# Substitutions in a minibinder against phosphatidylserine decarboxylase

The target was phosphatidylserine decarboxylase proenzyme, the precursor of a membrane enzyme that makes phosphatidylethanolamine. Its site comprised largely hydrophobic N-terminal helices and neighbouring loops.

Target sequence: MRRTLYRLMIELTNGRFTSYILRKFAQSRLSSIIIPSYAKVFQINQDEMEKGLKEYRTLHELFTRKLKEGKRSIDTDASSIVSPVDGVFADHGPIEETKTFDIKGKRYSIVDMLGNEERAQRYAGGTYMVIYLSPSHYHRIHSPLSGSVTERFVLGRKSYPVNAAGMEYGKEPLSKNYRSVTEVNSDGEHMALVKVGAMFVNSIELLHERDTVQKGEEMAYFTFGSTVVLLFEKDMIEVVQELKSGQELRLGEKIATRLAHK

The first reference was an 88-residue, three-helix binder: SKKELFKALYEDSKKQMSRLVSLADRLDEVEDSGDEEEKEELERQADATIGRLRLNFYAAVFNAMEDINEEQSKVLDYFLHLFFSVRQ

Folding the sequences together gives this model.
Amino acid sequence: MRRTLYRLMIELTNGRFTSYILRKFAQSRLSSIIIPSYAKVFQINQDEMEKGLKEYRTLHELFTRKLKEGKRSIDTDASSIVSPVDGVFADHGPIEETKTFDIKGKRYSIVDMLGNEERAQRYAGGTYMVIYLSPSHYHRIHSPLSGSVTERFVLGRKSYPVNAAGMEYGKEPLSKNYRSVTEVNSDGEHMALVKVGAMFVNSIELLHERDTVQKGEEMAYFTFGSTVVLLFEKDMIEVVQELKSGQELRLGEKIATRLAHK
Amino acid sequence: SKKELFKALYEDSKKQMSRLVSLADRLDEVEDSGDEEEKEELERQADATIGRLRLNFYAAVFNAMEDINEEQSKVLDYFLHLFFSVRQ
Repeated sequence: MRRTLYRLMIELTNGRFTSYILRKFAQSRLSSIIIPSYAKVFQINQDEMEKGLKEYRTLHELFTRKLKEGKRSIDTDASSIVSPVDGVFADHGPIEETKTFDIKGKRYSIVDMLGNEERAQRYAGGTYMVIYLSPSHYHRIHSPLSGSVTERFVLGRKSYPVNAAGMEYGKEPLSKNYRSVTEVNSDGEHMALVKVGAMFVNSIELLHERDTVQKGEEMAYFTFGSTVVLLFEKDMIEVVQELKSGQELRLGEKIATRLAHK
Repeated sequence: SKKELFKALYEDSKKQMSRLVSLADRLDEVEDSGDEEEKEELERQADATIGRLRLNFYAAVFNAMEDINEEQSKVLDYFLHLFFSVRQ
């Protein structure tokens, strides 16, 4: 998509009133009219859905659907760190000592992403992982590991797209968009689960309220459009070597190994 | 009739979207040439086209009823696929 066309399309879709109408419509029973077309166009896997397609009463219900029991297996290896979502693996790499990382030719500040220097310092020299969720994916978010929840906070007021065009032409959606951060202390080392919304402010619903979380436990869901960024401390993990950009990920699949502390 | 309304909304929305694409192309050309008067006029036309597309979407939503499914679905499908494709 060309830059000018992208800008005009964002202007078309980005108005406060337009966004409000879209959100209210998607939550209304009137949106049931487009569920068959939506499922067809985005090729939603209907075999794994908890309900039949006709049992969803709104687009919002379809988008936030649960799956049939047993359709996702959480890797049980004590050292495994699992994908928090279904999605497409975008990239992983080092977090620079300057508290930045690069993805798709764009540099992101984890100081900006986490809201302050103190939070970001914890992850300097660590590892980032980015997973994109398309309209076709299951949108509930599960914990990649077990531990104590040390912080929950919300940042950002933007809603740039986080798809390929948004990542290329948008204004730093991973650090500017509305996002919810959950920080987990696992055996003295921290992970940040950064849930980035793409369609609306308040597009993330938190479900988990306890101070502890088990690997694979459901924590939140995206209402619409989403990307997950995982941040790990220095020397905390090793990403699975066969993991490639563009690879489909299933919730609960091993994506990294927890390194033994010396 | 509401069937005729949704058919008209669909046809107009496709026309206006094609116009918006053409305006984007023209704006790219004018950016290269640096003609500010033409650029400002094209921006005004793009704003008007966006406004008309928004009004068509609002009309489709506000006139939606459960017993109007094919023509209504067509307009709503168009806008929702557009919004999700751009923003998802």

Every structure and outcome here reflects a computational prediction of the interface, not a laboratory measurement.

## Candidate 1

The binder received glutamate in place of Phe57 and threonine in place of Ser73. Phe57, on helix 2, had rested against target Thr18, Ile21 and Leu22, while Ser73, on helix 3, only grazed target Ile33 and Ile34.

With these substitutions, the binder was predicted to grip far worse. No reliable pose emerged, plausibly because a charge had entered a greasy patch, though neither change was tested alone.

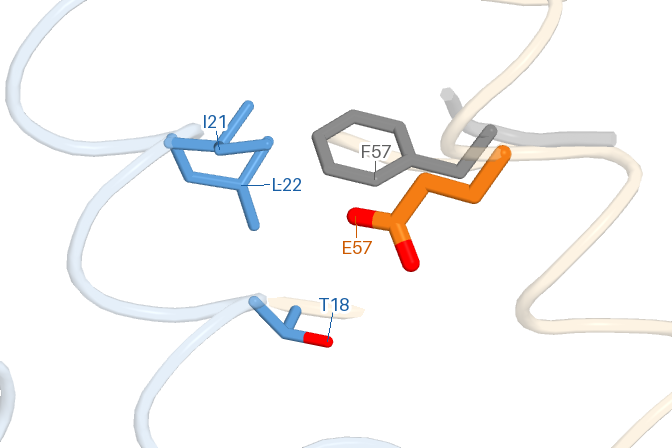
Glutamate (orange) in place of binder Phe57 (gray), with target Thr18, Ile21 and Leu22 (blue). These views use one predicted model apiece and draw its polar contacts as dashes; some don't hold up in repeat predictions, and the text doesn't count them.

## Candidate 2

Helix 3 took serine in place of Val86 and asparagine in place of Arg87. Val86 had touched target Met9, Ile10 and Thr13. Arg87 had hydrogen-bonded to target Thr13, Asn14 and Ser159 and lain against Pro161 and Met199.

Put simply, the pair was expected to make the binder stick far less tightly. Its placement became uncertain, and two small polar residues probably covered too little hydrophobic surface.

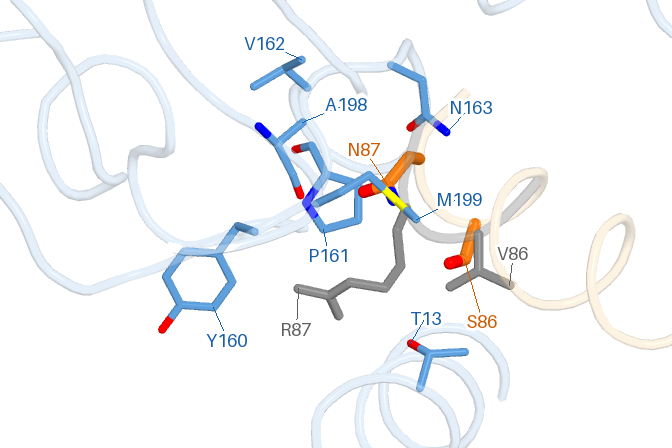
Binder Ser86 and Asn87 overlaid on the reference pose, near target Thr13, Pro161 and Met199.

## Candidate 3

This candidate carried glycine in place of Ala46 and alanine in place of Ser73. Ala46, on helix 2, had touched target Leu8, and Ser73 had skimmed target Ile33 and Ile34.

The resulting binder was modelled as about as tight as the reference, which was retained. Gly46 made no lasting contact, Ala73 brushed target Ile33, and binder Phe83 gained target Leu12. Both substituted positions seemed peripheral.

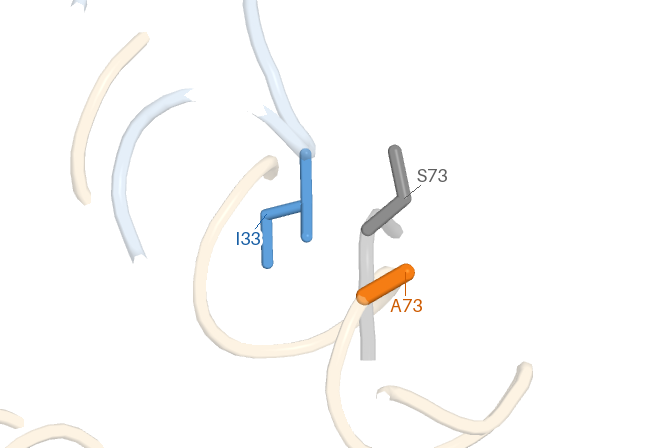
Alanine in place of binder Ser73, beside target Ile33.

## Candidate 4

Next came histidine in place of Ile50 and isoleucine in place of Arg87. Ile50, on helix 2, had leaned on target Glu11 and Leu12, while Arg87 had bridged target Thr13, Asn14 and the loops.

Against the reference, predicted binding was judged far worse, and no dependable pose remained. A polar ring beside target Leu12, lost reach at binder position 87, or both could have been responsible.

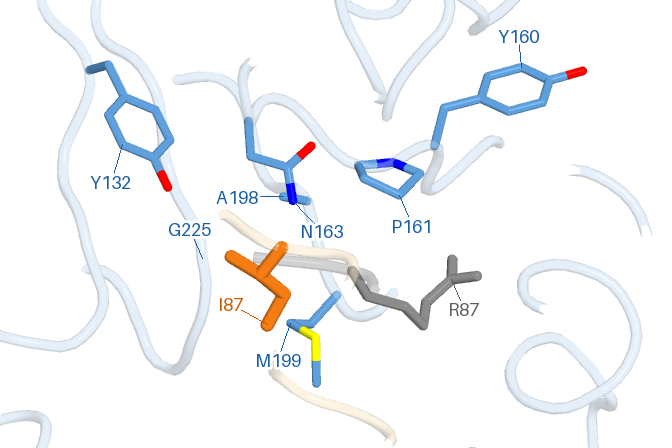
Isoleucine in place of binder Arg87, overlaid on the reference pose near target Tyr132, Pro161 and Met199.

## Candidate 5

The substitutions were glutamine in place of Ala24 and tyrosine in place of Phe57. Ala24, on helix 1, had sat against target Thr4 and Leu5, and Phe57 against target Thr18, Ile21 and Leu22.

With both, the computed grip was far worse, and the binder could not be placed confidently. Glutamine may have crowded a close helix contact, or tyrosine may have buried an unpartnered hydroxyl.

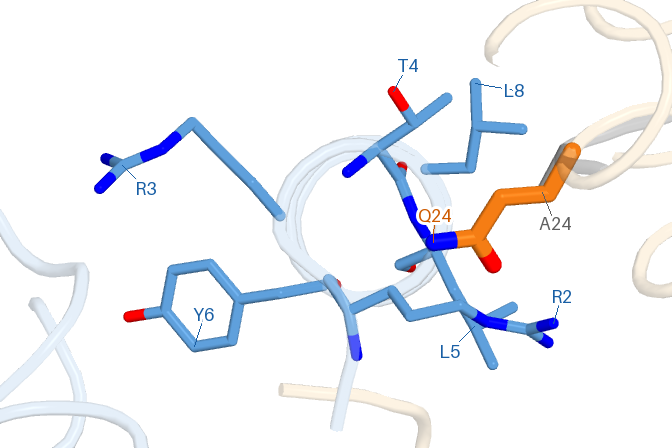
Glutamine in place of binder Ala24, overlaid on the reference pose near target Thr4, Leu5 and Leu8.

## Candidate 6

Helix 3 received aspartate in place of Leu76 and serine in place of Asp77. Leu76 had contacted target Phe25, while Asp77 had touched target Ile34 and hydrogen-bonded to Ser37.

In short, the binder was predicted to stick much less tightly. No trustworthy pose was available, but the cost of stripping water from a carboxylate beside target Phe25 was a reasonable suspect.

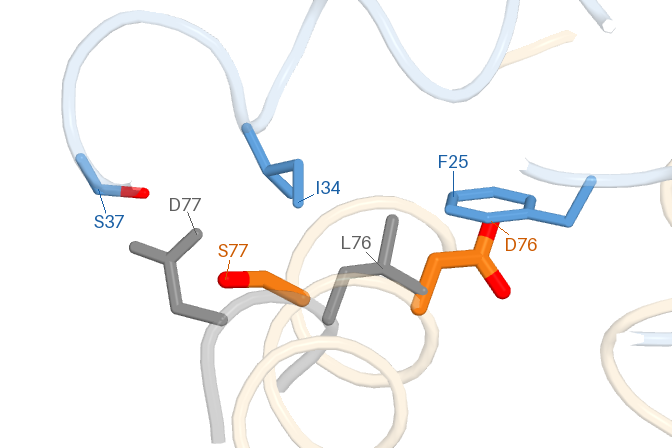
Substitutions to Asp76 and Ser77 in the binder, with target Phe25, Ile34 and Ser37.

## Candidate 7

Helix 2 took lysine in place of Asp47 and glutamate in place of Phe57. Asp47 had lacked a steady partner, whereas Phe57 had covered target Thr18, Ile21 and Leu22.

The result was modelled as a far looser binder than the reference, without a settled pose. Glu57 had now fared badly alongside two different substitutions, suggesting that this patch disfavored charge.

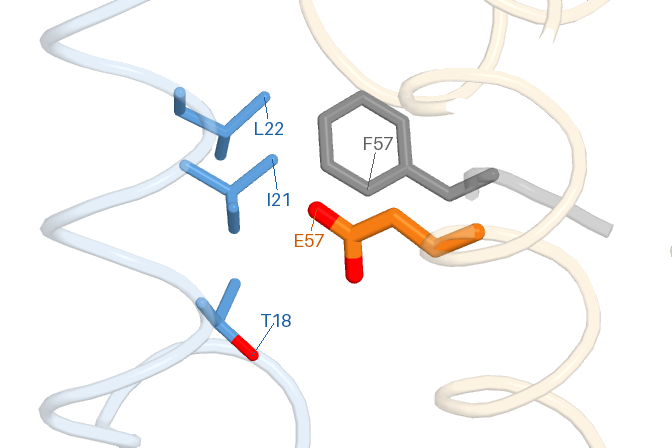
Glutamate in place of binder Phe57, facing target Thr18, Ile21 and Leu22.

## Candidate 8

This candidate had proline in place of Leu27 and lysine in place of Glu43. Leu27, on helix 1, had touched target Thr4, and Glu43, on helix 2, had formed a salt bridge with target Arg7.

Its computed binding was judged far worse than the reference's, and its pose was unresolved. Proline could have distorted the helix, while lysine could have turned attraction into repulsion.

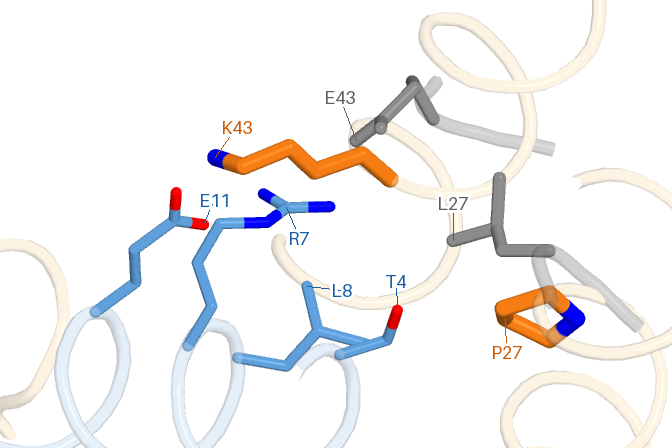
Binder Pro27 and Lys43 overlaid on the reference pose, near target Thr4, Arg7, Leu8 and Glu11.

## Candidate 9

The only substitution was tyrosine in place of Arg87, whose hydrogen bonds had reached target Thr13, Asn14 and Ser159.

With tyrosine, the binder was predicted to grip far better, and it became the reference. Tyr87 nestled among target Pro135, Pro161, Ala198 and Met199, and its backbone hydrogen-bonded to target Tyr132. Contacts shifted elsewhere too: binder Arg54 gained a hydrogen bond to target Thr18, while binder Leu80 lost target Phe25. The nonpolar loop pocket apparently suited a broad aromatic ring better than a flexible, charged chain, despite arginine's hydrogen bonds.

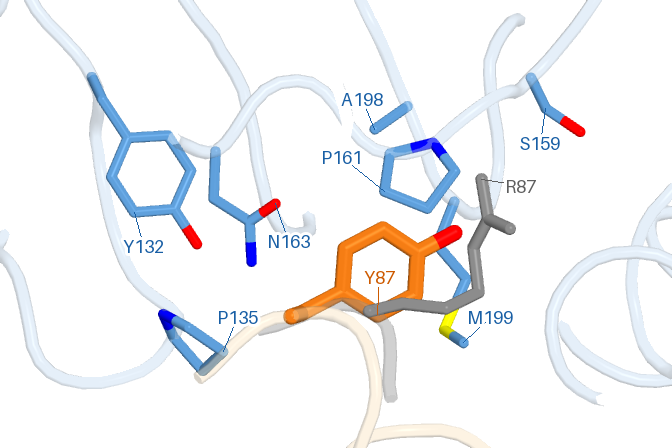
Tyrosine in place of binder Arg87, with the old binder overlaid on the new pose, near target Tyr132, Pro135, Pro161 and Met199.

## Candidate 10

The binder received leucine in place of Ala64 and histidine in place of Leu76. Ala64, in a loop, had grazed target Leu30, and Leu76 had rested on target Phe25 and Ile33.

Put simply, the pair was expected to make it stick far less tightly. Leu64 still only brushed target Leu30, His76 held no steady contact, and binder Phe84 lost target Tyr38. As in candidate 6, the likelier cause was polarity at position 76.

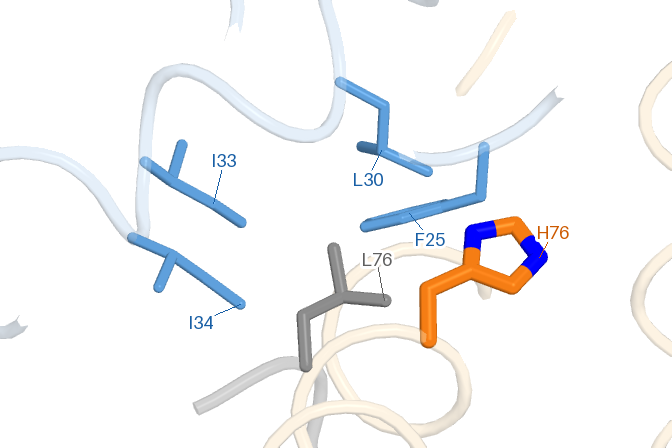
Histidine in place of binder Leu76, with target Phe25, Leu30, Ile33 and Ile34.

## Candidate 11

Helix 2 took leucine in place of Tyr58 and valine in place of Phe62. Tyr58 had covered target Phe17, Thr18 and Ile21 and hydrogen-bonded to Thr18. Phe62 had touched target Ile21.

The result was modelled as a looser binder than the reference. Leu58 kept only target Ile21 and Val62 had no stable partner, although binder Ile68 gained target Leu30. The smaller side chains probably lacked the rings' reach.

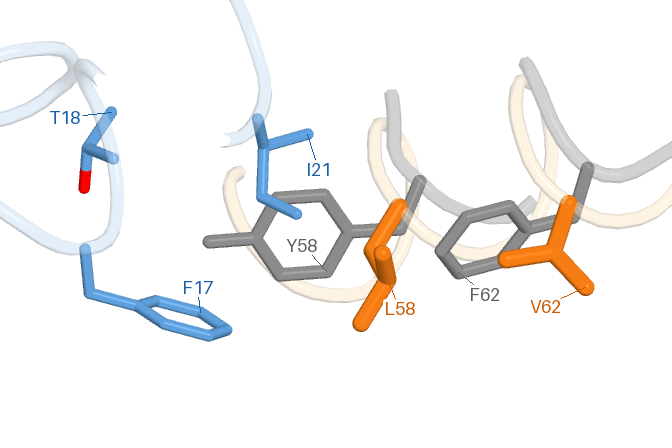
Substitutions to Leu58 and Val62 in the binder, with target Phe17, Thr18 and Ile21.

## Candidate 12

This candidate had leucine in place of Ile50, which had contacted target Leu8, Glu11 and Leu12.

Predicted binding was judged about equivalent, so the reference stayed. Leu50 lost target Glu11 but kept both leucines, suggesting that hydrophobic bulk mattered more here than branching.

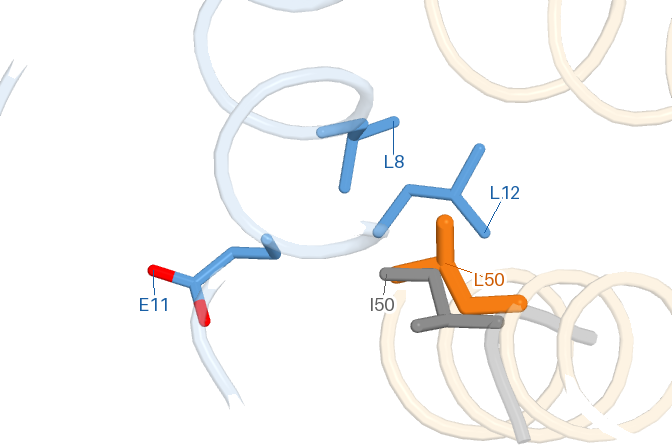
Leucine in place of binder Ile50, with target Leu8, Glu11 and Leu12.

## Candidate 13

Helix 3 received histidine in place of Asp77 and methionine in place of Leu82. In the reference, Asp77 had only skimmed target Ile34 and Ser37, while Leu82 had touched target Met9.

With these, the binder was predicted to grip better, and both were carried forward. His77 lay against target Ile33 and Ile34 and hydrogen-bonded to the Ile33 backbone, while Met82 met target Leu12. Binder Leu80 also regained target Phe25. Histidine plausibly suited the isoleucines better than a carboxylate did, but the credit could not be divided.

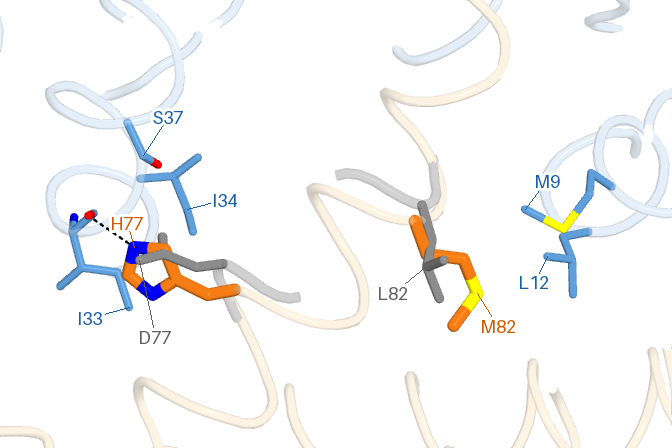
Substitutions to His77 and Met82 in the binder, with target Met9, Leu12, Ile33, Ile34 and Ser37.

## Candidate 14

Here leucine in place of Tyr58 was tried alone. The tyrosine had still spanned target Phe17, Thr18 and Ile21.

In short, the binder was expected to stick far less tightly. Leu58 retained target Phe17 and Ile21 but lost Thr18 and its hydrogen bond, so ring and hydroxyl probably both helped. The contacts did not explain why this drop exceeded that of candidate 11, which had a different reference.

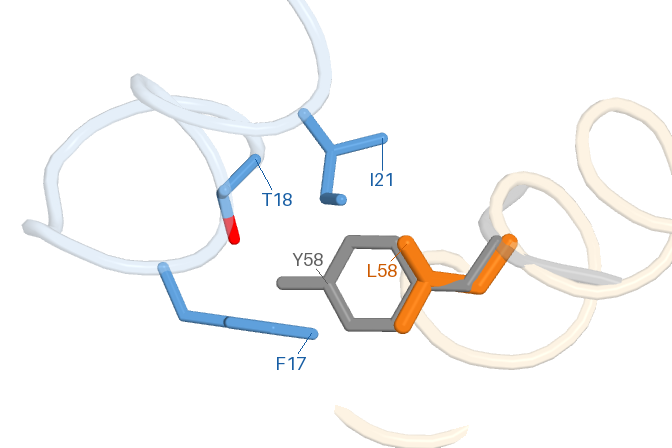
Leucine in place of binder Tyr58, with target Phe17, Thr18 and Ile21.

## Candidate 15

Helix 1 took tyrosine in place of Asp25, which in the reference had formed a salt bridge with target Arg2.

The resulting binder was modelled as looser than the reference. Tyr25 still lay against target Arg2, but a neutral ring apparently could not replace the charge pairing.

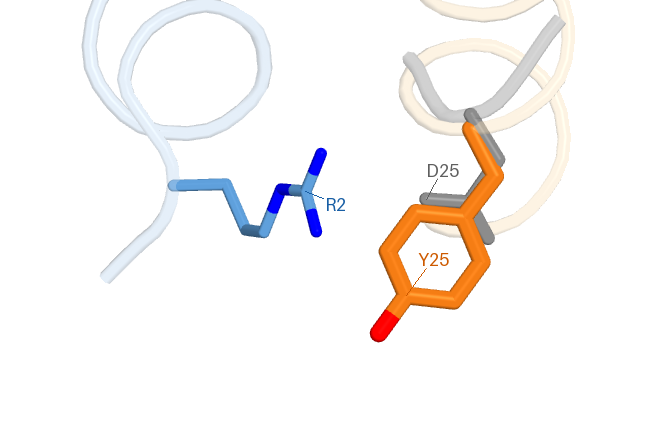
Tyrosine in place of binder Asp25, beside target Arg2.

## Candidate 16

The substitutions were lysine in place of Arg54 and phenylalanine in place of Leu80. Arg54, on helix 2, had hydrogen-bonded to the target backbone at Glu11, Leu12 and Asn14. Leu80, on helix 3, had touched target Phe25 and Ile34.

Against the reference, predicted binding was judged better, and both were kept. Lys54 preserved the bonds to target Glu11 and Asn14, while Phe80 added target Leu22 and Phe200 to leucine's contacts. Binder Met82 lost target Leu12. The larger ring may have filled spare hydrophobic space, though lysine could also have contributed.

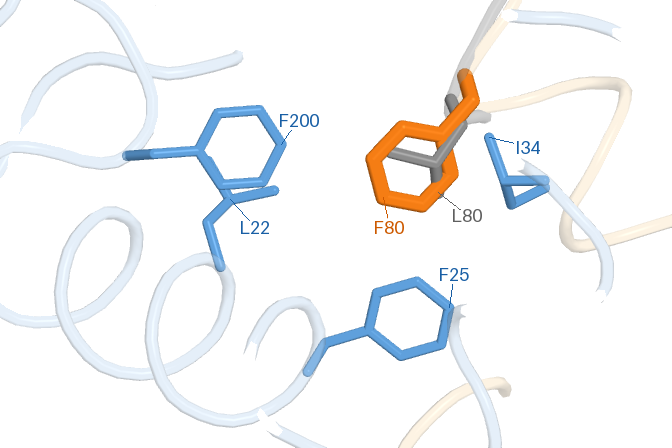
Phenylalanine in place of binder Leu80, with target Leu22, Phe25, Ile34 and Phe200.

## The resulting design and the target's preferences

Candidate 16 was the overall best, predicted to bind far better than the start. It carried the new residues Lys54, His77, Phe80, Met82 and Tyr87.

Final sequence: SKKELFKALYEDSKKQMSRLVSLADRLDEVEDSGDEEEKEELERQADATIGRLKLNFYAAVFNAMEDINEEQSKVLHYFFHMFFSVYQ

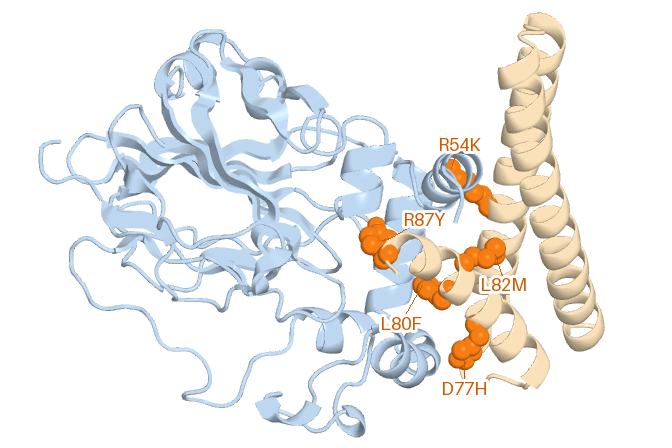
The whole final complex, with the target pale blue, the binder pale orange and the substituted side chains as orange spheres.

The predictions favored a broad hydrophobic binder face, with Phe57, Leu76 and Phe80 against the target helices and isoleucine or leucine at position 50. The clearest single-substitution evidence supported Tyr87 in the loop pocket, Tyr58 beside target Thr18, and acidic Asp25 opposite target Arg2. His77 with Met82, and Lys54 with Phe80, were supported only as pairs. Binder Phe83 and Phe84 made extensive contacts but were never varied.

The predictions disfavored shrinking Tyr58 or trading Asp25's charge for a ring. Paired substitutions also argued, less directly, against polar or charged residues at binder positions 50, 57, 76 and 86, short side chains at 87, bulk at 24, proline at 27 and charge reversal at 43.